Refining a minibinder against a DUF1795 protein

The target is a DUF1795 domain-containing protein from Ferroacidibacillus organovorans: MIPSIQFQGAEHCAFYFEDVHLMLVQFERESFRMLYLLTGQTGDALTLSFPGSLYTEQVMEQVERIFFVELNELQREPVRLALGAYFPVGSNRVGAYYERGSDETTLYFLRIVGDAPDVTLETIEDPSEHRAVAEAFQTRYQNVFFIEK

The starting binder has 73 residues: SKKMILKLTVEDPKRGQIVDVYIYEDGDEAELTIVVKNLETGEVLREISMNLSIEDGFYEAFKIARKVAEENQ

Folding the sequences together gives this model.
């Protein structure tokens, strides 16, 4: 879900941590980040609540280092991605990423490896693994990422 | 007329309070309204409003929420 309201001078990124709908907010003026539950969106209005410091720390430990990603390709501008969903597939953790600043709903699936602080991302090269990940994503989030434009 | 564009809720258990921060859009400006309630009963204890730019309104709303959260760590 992408909020319709722009925060001037700030970045705000909605994402799912498993089944929990959250929003990460970071202002350009300051380098702090805050995590909120996204509990409602009516029209262009947002309803947020703070989920507590313990929960925030637990989530951010898993996602903070992998939330924003830059993919570099030879002879092309880098692609800037943000985490849209963090979810399990079998024994693996997977991130579904979207291109920042794009109206496209195109997703990039990356495998999350290691444990904090040594978390890294790998591309999913095996086509059958990629299909399984995409199907798991669809099953879990089908009513979230198919919003008609 | 004004419309709500943000409701941000944070609990303040050390003071026994809930803090609700609202942003209402009014043209190019925002009205920031802070409502402090009794945590147990929901009784409104205090309500403060101010007019700011939309950007400053959002910034202050999240800053208030951050301060309450940090004081209750």

The site is a largely hydrophobic face of the target's sheet, bordered by loops. The binder's first strand pairs with target Leu46 to Phe50, while its helix lies over target Phe7, Val25, Phe27, Met34 and Tyr36 and reaches the charged Arg29 and Glu30. All structures and binding changes here are computed, and none has been confirmed by measurement.

Each variant is compared with its parent, the best design so far. The first replacement is Asp56 to Trp in the binder's helix, where the aspartate forms a salt bridge with target Arg29. Predicted binding is lower, and the variant has no reliable placement on the target. A bulky neutral ring probably cannot make up for the lost charge pair.

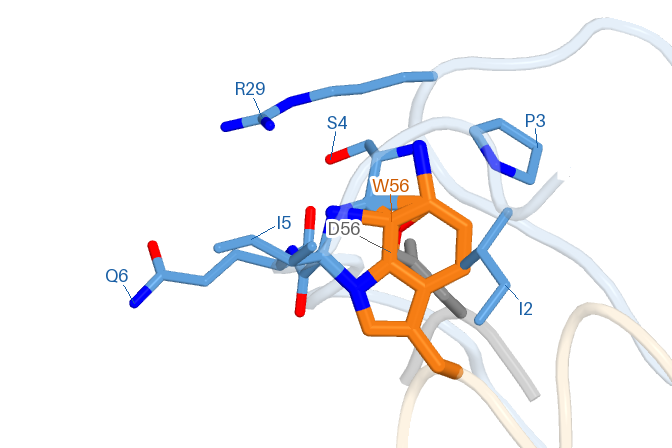
Asp56 to Trp near target Ile5, Gln6 and Arg29, with the old side chain gray, the new one orange and target residues blue. Only one of the repeated predictions is pictured each time, with dashes for its possible hydrogen bonds; the text goes by what most predictions agree on, which may be fewer bonds.

Glu55 to Ile changes the neighboring helix residue, which rests against target Gln8 and Gly9 and also pairs with Arg29. The prediction is unfavorable, and the binding mode becomes uncertain. This loop-lined edge may suit a flexible polar side chain better than a branched hydrocarbon.

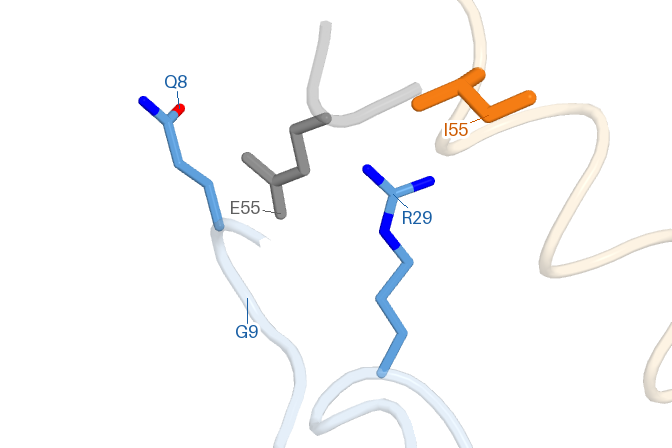
Glu55 to Ile, overlaid on the parent's pose, with target Gln8, Gly9 and Arg29.

Tyr59 to Arg replaces a helix ring that lies against target Phe27, Arg29 and Glu30 and hydrogen bonds to Glu30. It appears to compromise modelled binding, leaving no dependable pose. Arginine likely gives up ring packing while bringing positive charge close to target Arg29.

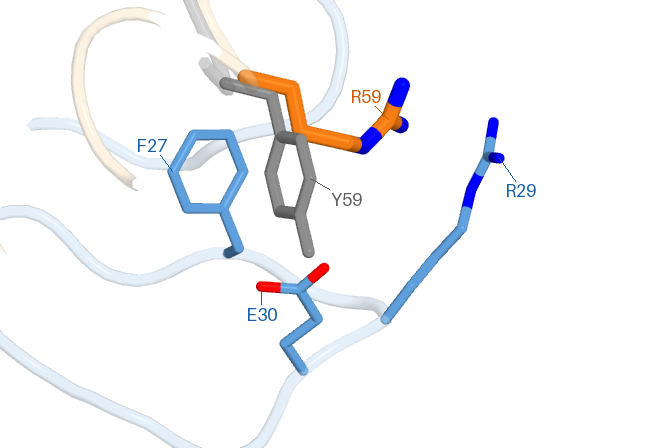
Tyr59 to Arg with target Phe27, Arg29 and Glu30.

One variant combines Phe62 to Trp and Arg66 to Phe, both in the helix. Phe62 sits among target Phe7, Val25, Phe27, Tyr36 and Leu48, while Arg66 pairs with target Glu30 and leans on Phe32 and Met34. The predicted interface is worse than the parent's, and its geometry is unresolved. Crowding at 62 or the lost charge at 66 could be responsible.

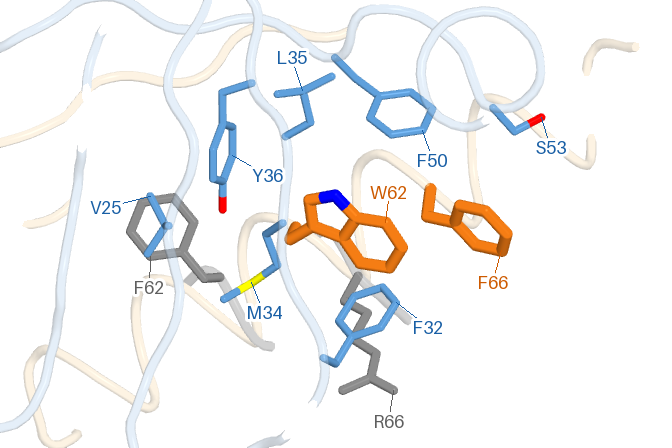
Phe62 to Trp and Arg66 to Phe with target Val25, Phe32, Met34 and Tyr36.

Gln73 to Asn shortens the binder's terminal residue, which only grazes target Ser53. Predicted affinity is similar. Asparagine makes the same marginal contact, so little changes.

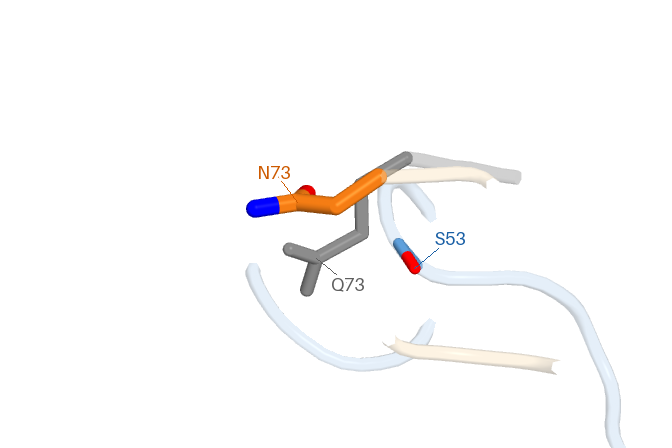
Gln73 to Asn beside target Ser53.

Gln73 to Tyr puts a ring at that same position beside target Ser53. Computed binding holds steady. The tyrosine does settle against the serine, but a contact at the flexible end of a chain probably adds little.

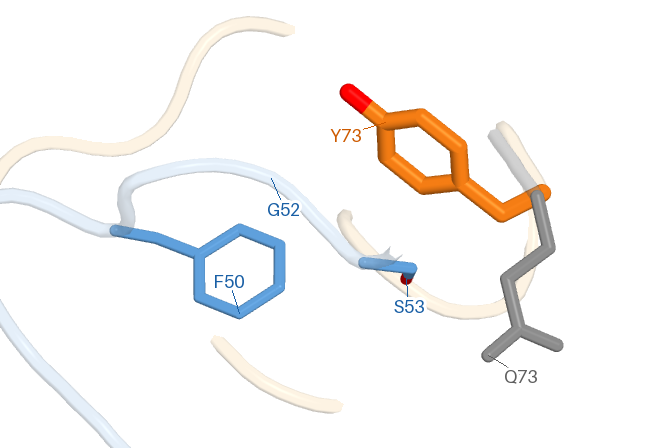
Gln73 to Tyr with target Phe50, Gly52 and Ser53.

Lys7 to Tyr falls in the binder's pairing strand. The lysine's backbone hydrogen bonds to target Leu46 and Leu48, and its side chain lies on Thr47. The computed effect is unfavorable, with no convincing pose. Tyrosine could make the same backbone bonds, so the side chain seems to matter, though the contacts do not show why.

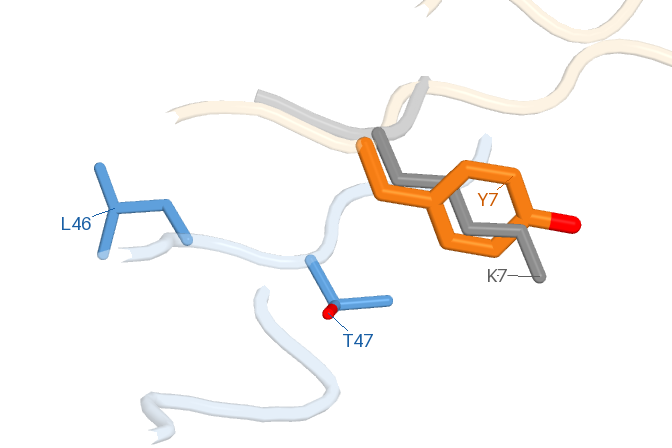
Lys7 to Tyr with target Leu46 and Thr47.

Val10 to Ser comes together with Arg66 to Met. The strand's valine touches target Phe50, and the helix's arginine contacts target Glu30, Phe32 and Met34. The pair appears to weaken predicted binding, and the complex is poorly defined. Losing either a hydrophobic contact or a salt bridge could explain this.

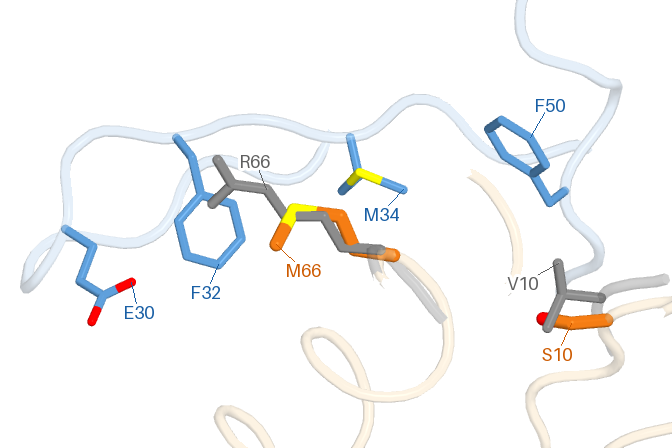
Val10 to Ser and Arg66 to Met with target Glu30, Phe32, Met34 and Phe50.

Val10 to Ile adds one carbon to the side chain facing target Phe50. The modelled interface is about as good as the parent's. Isoleucine keeps that contact, while binder Leu8 loses touch with target Leu48. Either branched hydrophobic residue seems adequate.

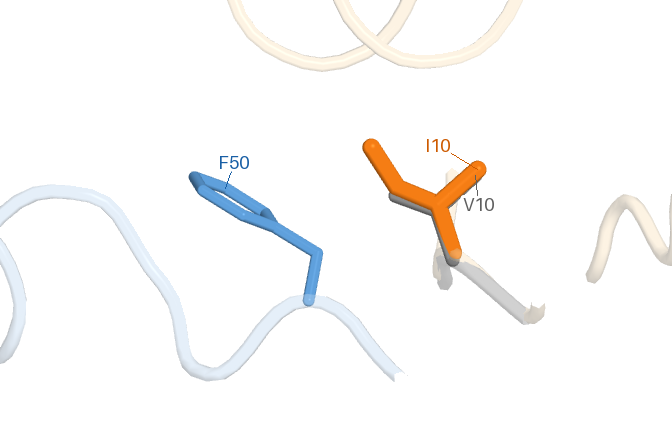
Val10 to Ile against target Phe50.

Lys7 to Leu is paired with Ala65 to Lys. The strand's lysine lies over target Thr47, and the helix's small alanine meets target Tyr36. Expected affinity is lower, and no placement is trustworthy. A long charged residue may fit badly at 65, but the replacement at 7 could also be the cause.

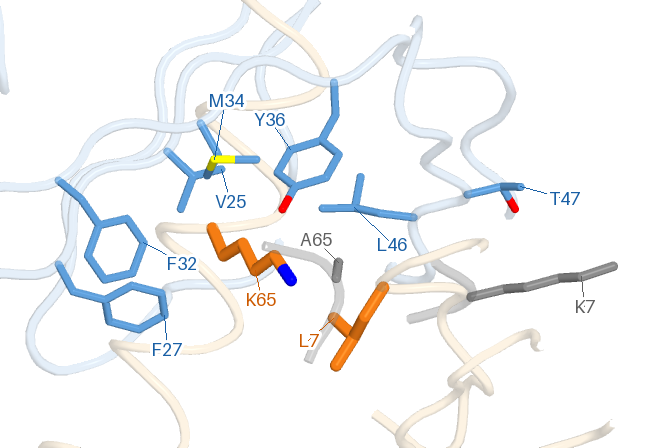
Lys7 to Leu and Ala65 to Lys, overlaid on the parent's pose, with target residues including Tyr36, Leu46 and Thr47.

Phe58 to Ile and Tyr59 to Phe alter adjacent helix residues. Phe58 touches target Phe7, while Tyr59 contacts target Phe27, Arg29 and Glu30. Predicted binding is higher, and this variant becomes the parent. Ile58 still meets target Phe7. Phe59 gives up the hydrogen bond to target Glu30 but keeps its packing and adds Phe32. The helix may sit more snugly on these aromatics, though this variant alone cannot apportion the gain.

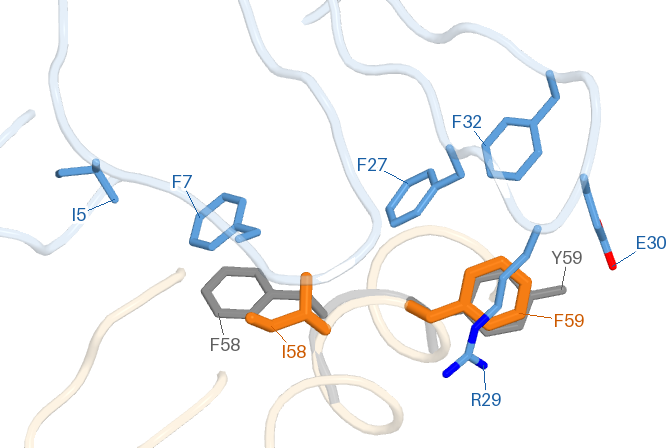
Phe58 to Ile and Tyr59 to Phe with target Phe7, Phe27, Arg29, Glu30 and Phe32.

Ile5 to Leu changes a strand residue that, in this parent, holds target Leu46 through a backbone hydrogen bond. The prediction is neutral, so Ile5 stays. The bond persists, as expected for a main-chain interaction, and binder Phe62 gains a contact with target Phe32 without evident benefit.

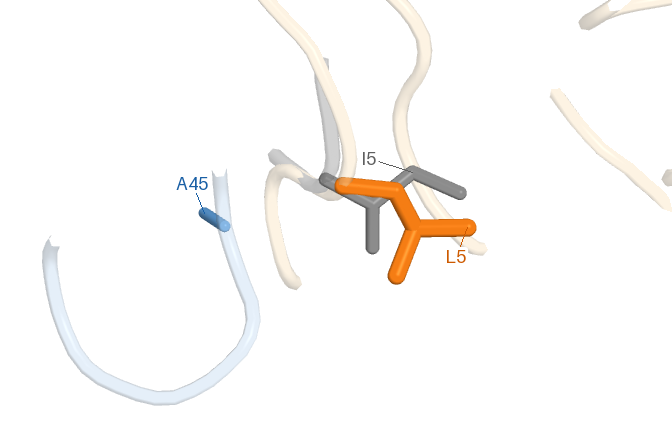
Ile5 to Leu near target Ala45.

Met4 to Phe is combined with Phe62 to Gln. The strand's methionine only brushes target Ala45 and Thr47, whereas Phe62 occupies the hydrophobic center of the site. The pair appears to compromise predicted binding severely, and no credible pose remains. A polar amide among the target's nonpolar side chains is a plausible cause, although two residues change at once.

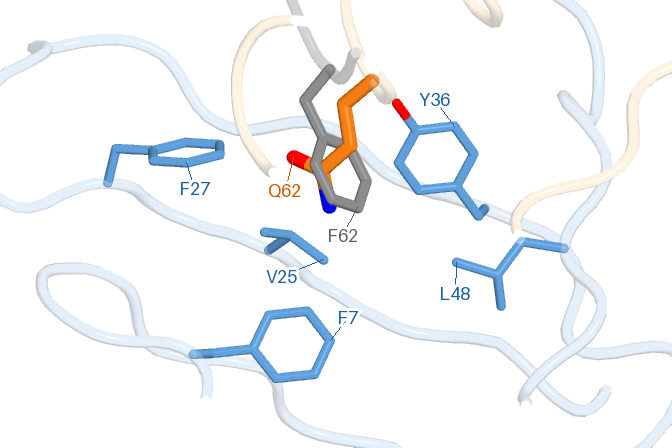
Phe62 to Gln with target Phe7, Val25, Phe27, Tyr36 and Leu48.

Leu6 to Gln and Lys7 to Gln both lie in the pairing strand. Leu6 rests on target Phe7 and Leu48, and Lys7 runs alongside target Leu46 to Leu48. The computed interface is far worse than the parent's, with its arrangement uncertain. Burying a polar group at 6 may be costly, but its effect cannot be separated from the loss of Lys7.

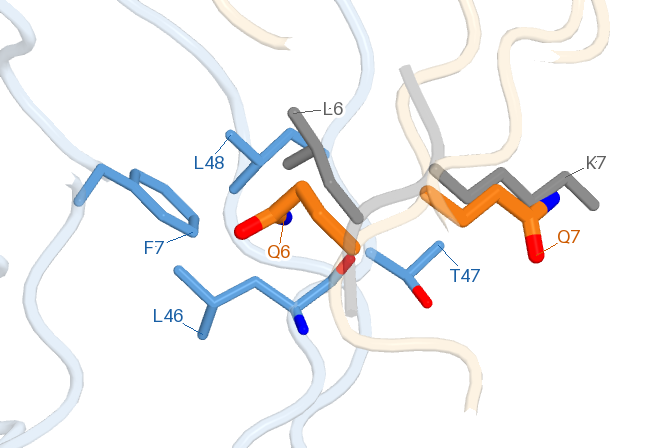
Leu6 to Gln and Lys7 to Gln, overlaid on the parent's pose, with target Phe7, Leu46, Thr47 and Leu48.

Phe59 to Tyr restores the hydroxyl to the ring touching target Phe27, Arg29, Glu30 and Phe32. Predicted affinity is similar, and Phe59 is retained. The hydrogen bond to target Glu30 returns and the Phe32 contact disappears. Since either ring serves, the earlier gain probably owes more to Ile58.

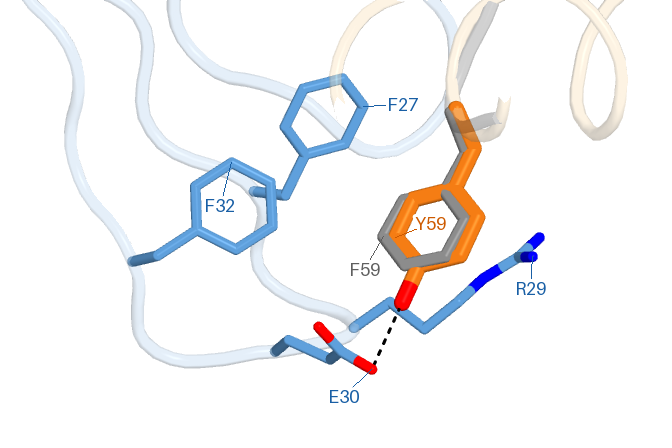
Phe59 to Tyr with target Phe27, Arg29, Glu30 and Phe32.

Gln17 to His is in the binder's second strand, where the glutamine has no lasting contact with the target. Modelled binding is higher, and His17 is carried forward. The histidine makes no lasting contact either, so the interface does not explain the gain.

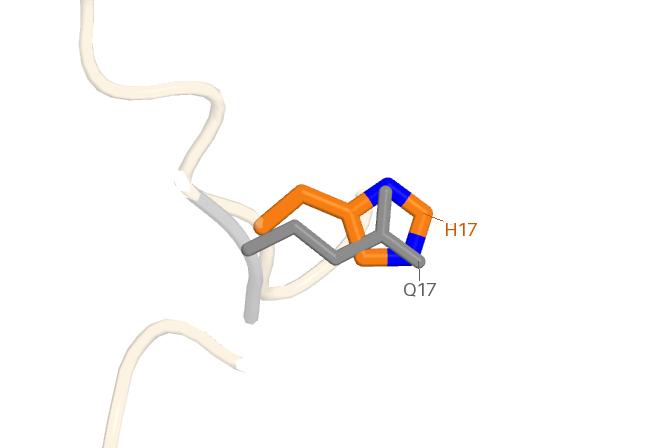
Gln17 to His, with no target residue close enough to be drawn.

Met4 to Phe, now on its own, replaces the strand residue that skims target Ala45 and Thr47. The predicted effect is favorable, and the replacement is kept. The ring packs against target Ala45, perhaps covering that surface better, although binder Leu6 loses its contact with target Phe7. This points to Gln62 as the likely problem in the earlier pair.

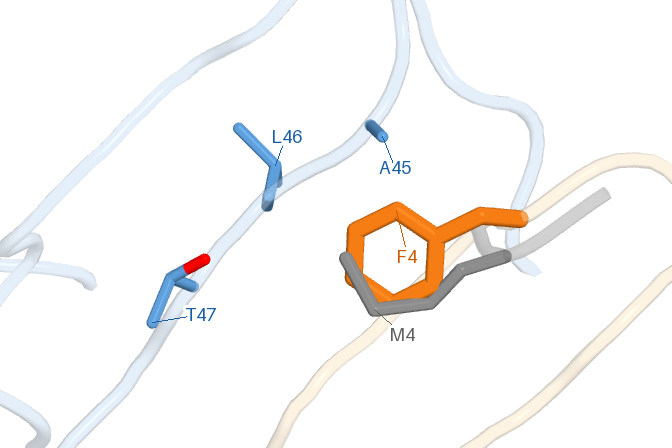
Met4 to Phe with target Ala45, Leu46 and Thr47.

The best design carries Phe4, His17, Ile58 and Phe59, and is predicted to bind far better than the start, with a confidently modelled interface: SKKFILKLTVEDPKRGHIVDVYIYEDGDEAELTIVVKNLETGEVLREISMNLSIEDGIFEAFKIARKVAEENQ

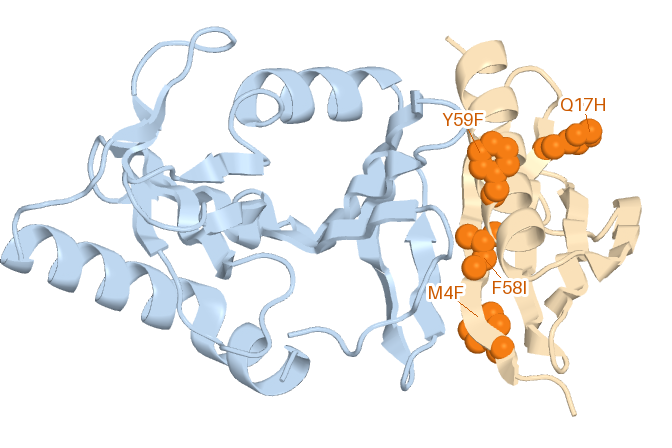
The final complex, with the target pale blue, the binder pale orange and side chains that differ from the start shown as orange spheres.

For this target, the predictions favor a strand whose backbone pairs with target Leu46, Leu48 and Phe50 through binder positions 5, 7 and 9. Along it they favor Phe4 over target Ala45, leucines at 6 and 8 facing the hydrophobic sheet, Lys7 over target Thr47, and valine or isoleucine at 10. On the helix they favor Phe62 at the center, Ile58 against target Phe7, and phenylalanine or tyrosine at 59. At the rim, the best model keeps Glu55 beside target Gln8, Asp56 paired with target Arg29, Lys63 paired with target Glu30, and Arg66 on target Phe32 and Met34. His17 is favored for reasons unknown, and position 73 seems tolerant.

The predictions argue against Ile55, Trp56, Arg59 and Tyr7. On evidence from paired replacements only, they also discourage polar residues at 6, 10 and 62, larger ones at 62 and 65, and nonpolar ones at 66.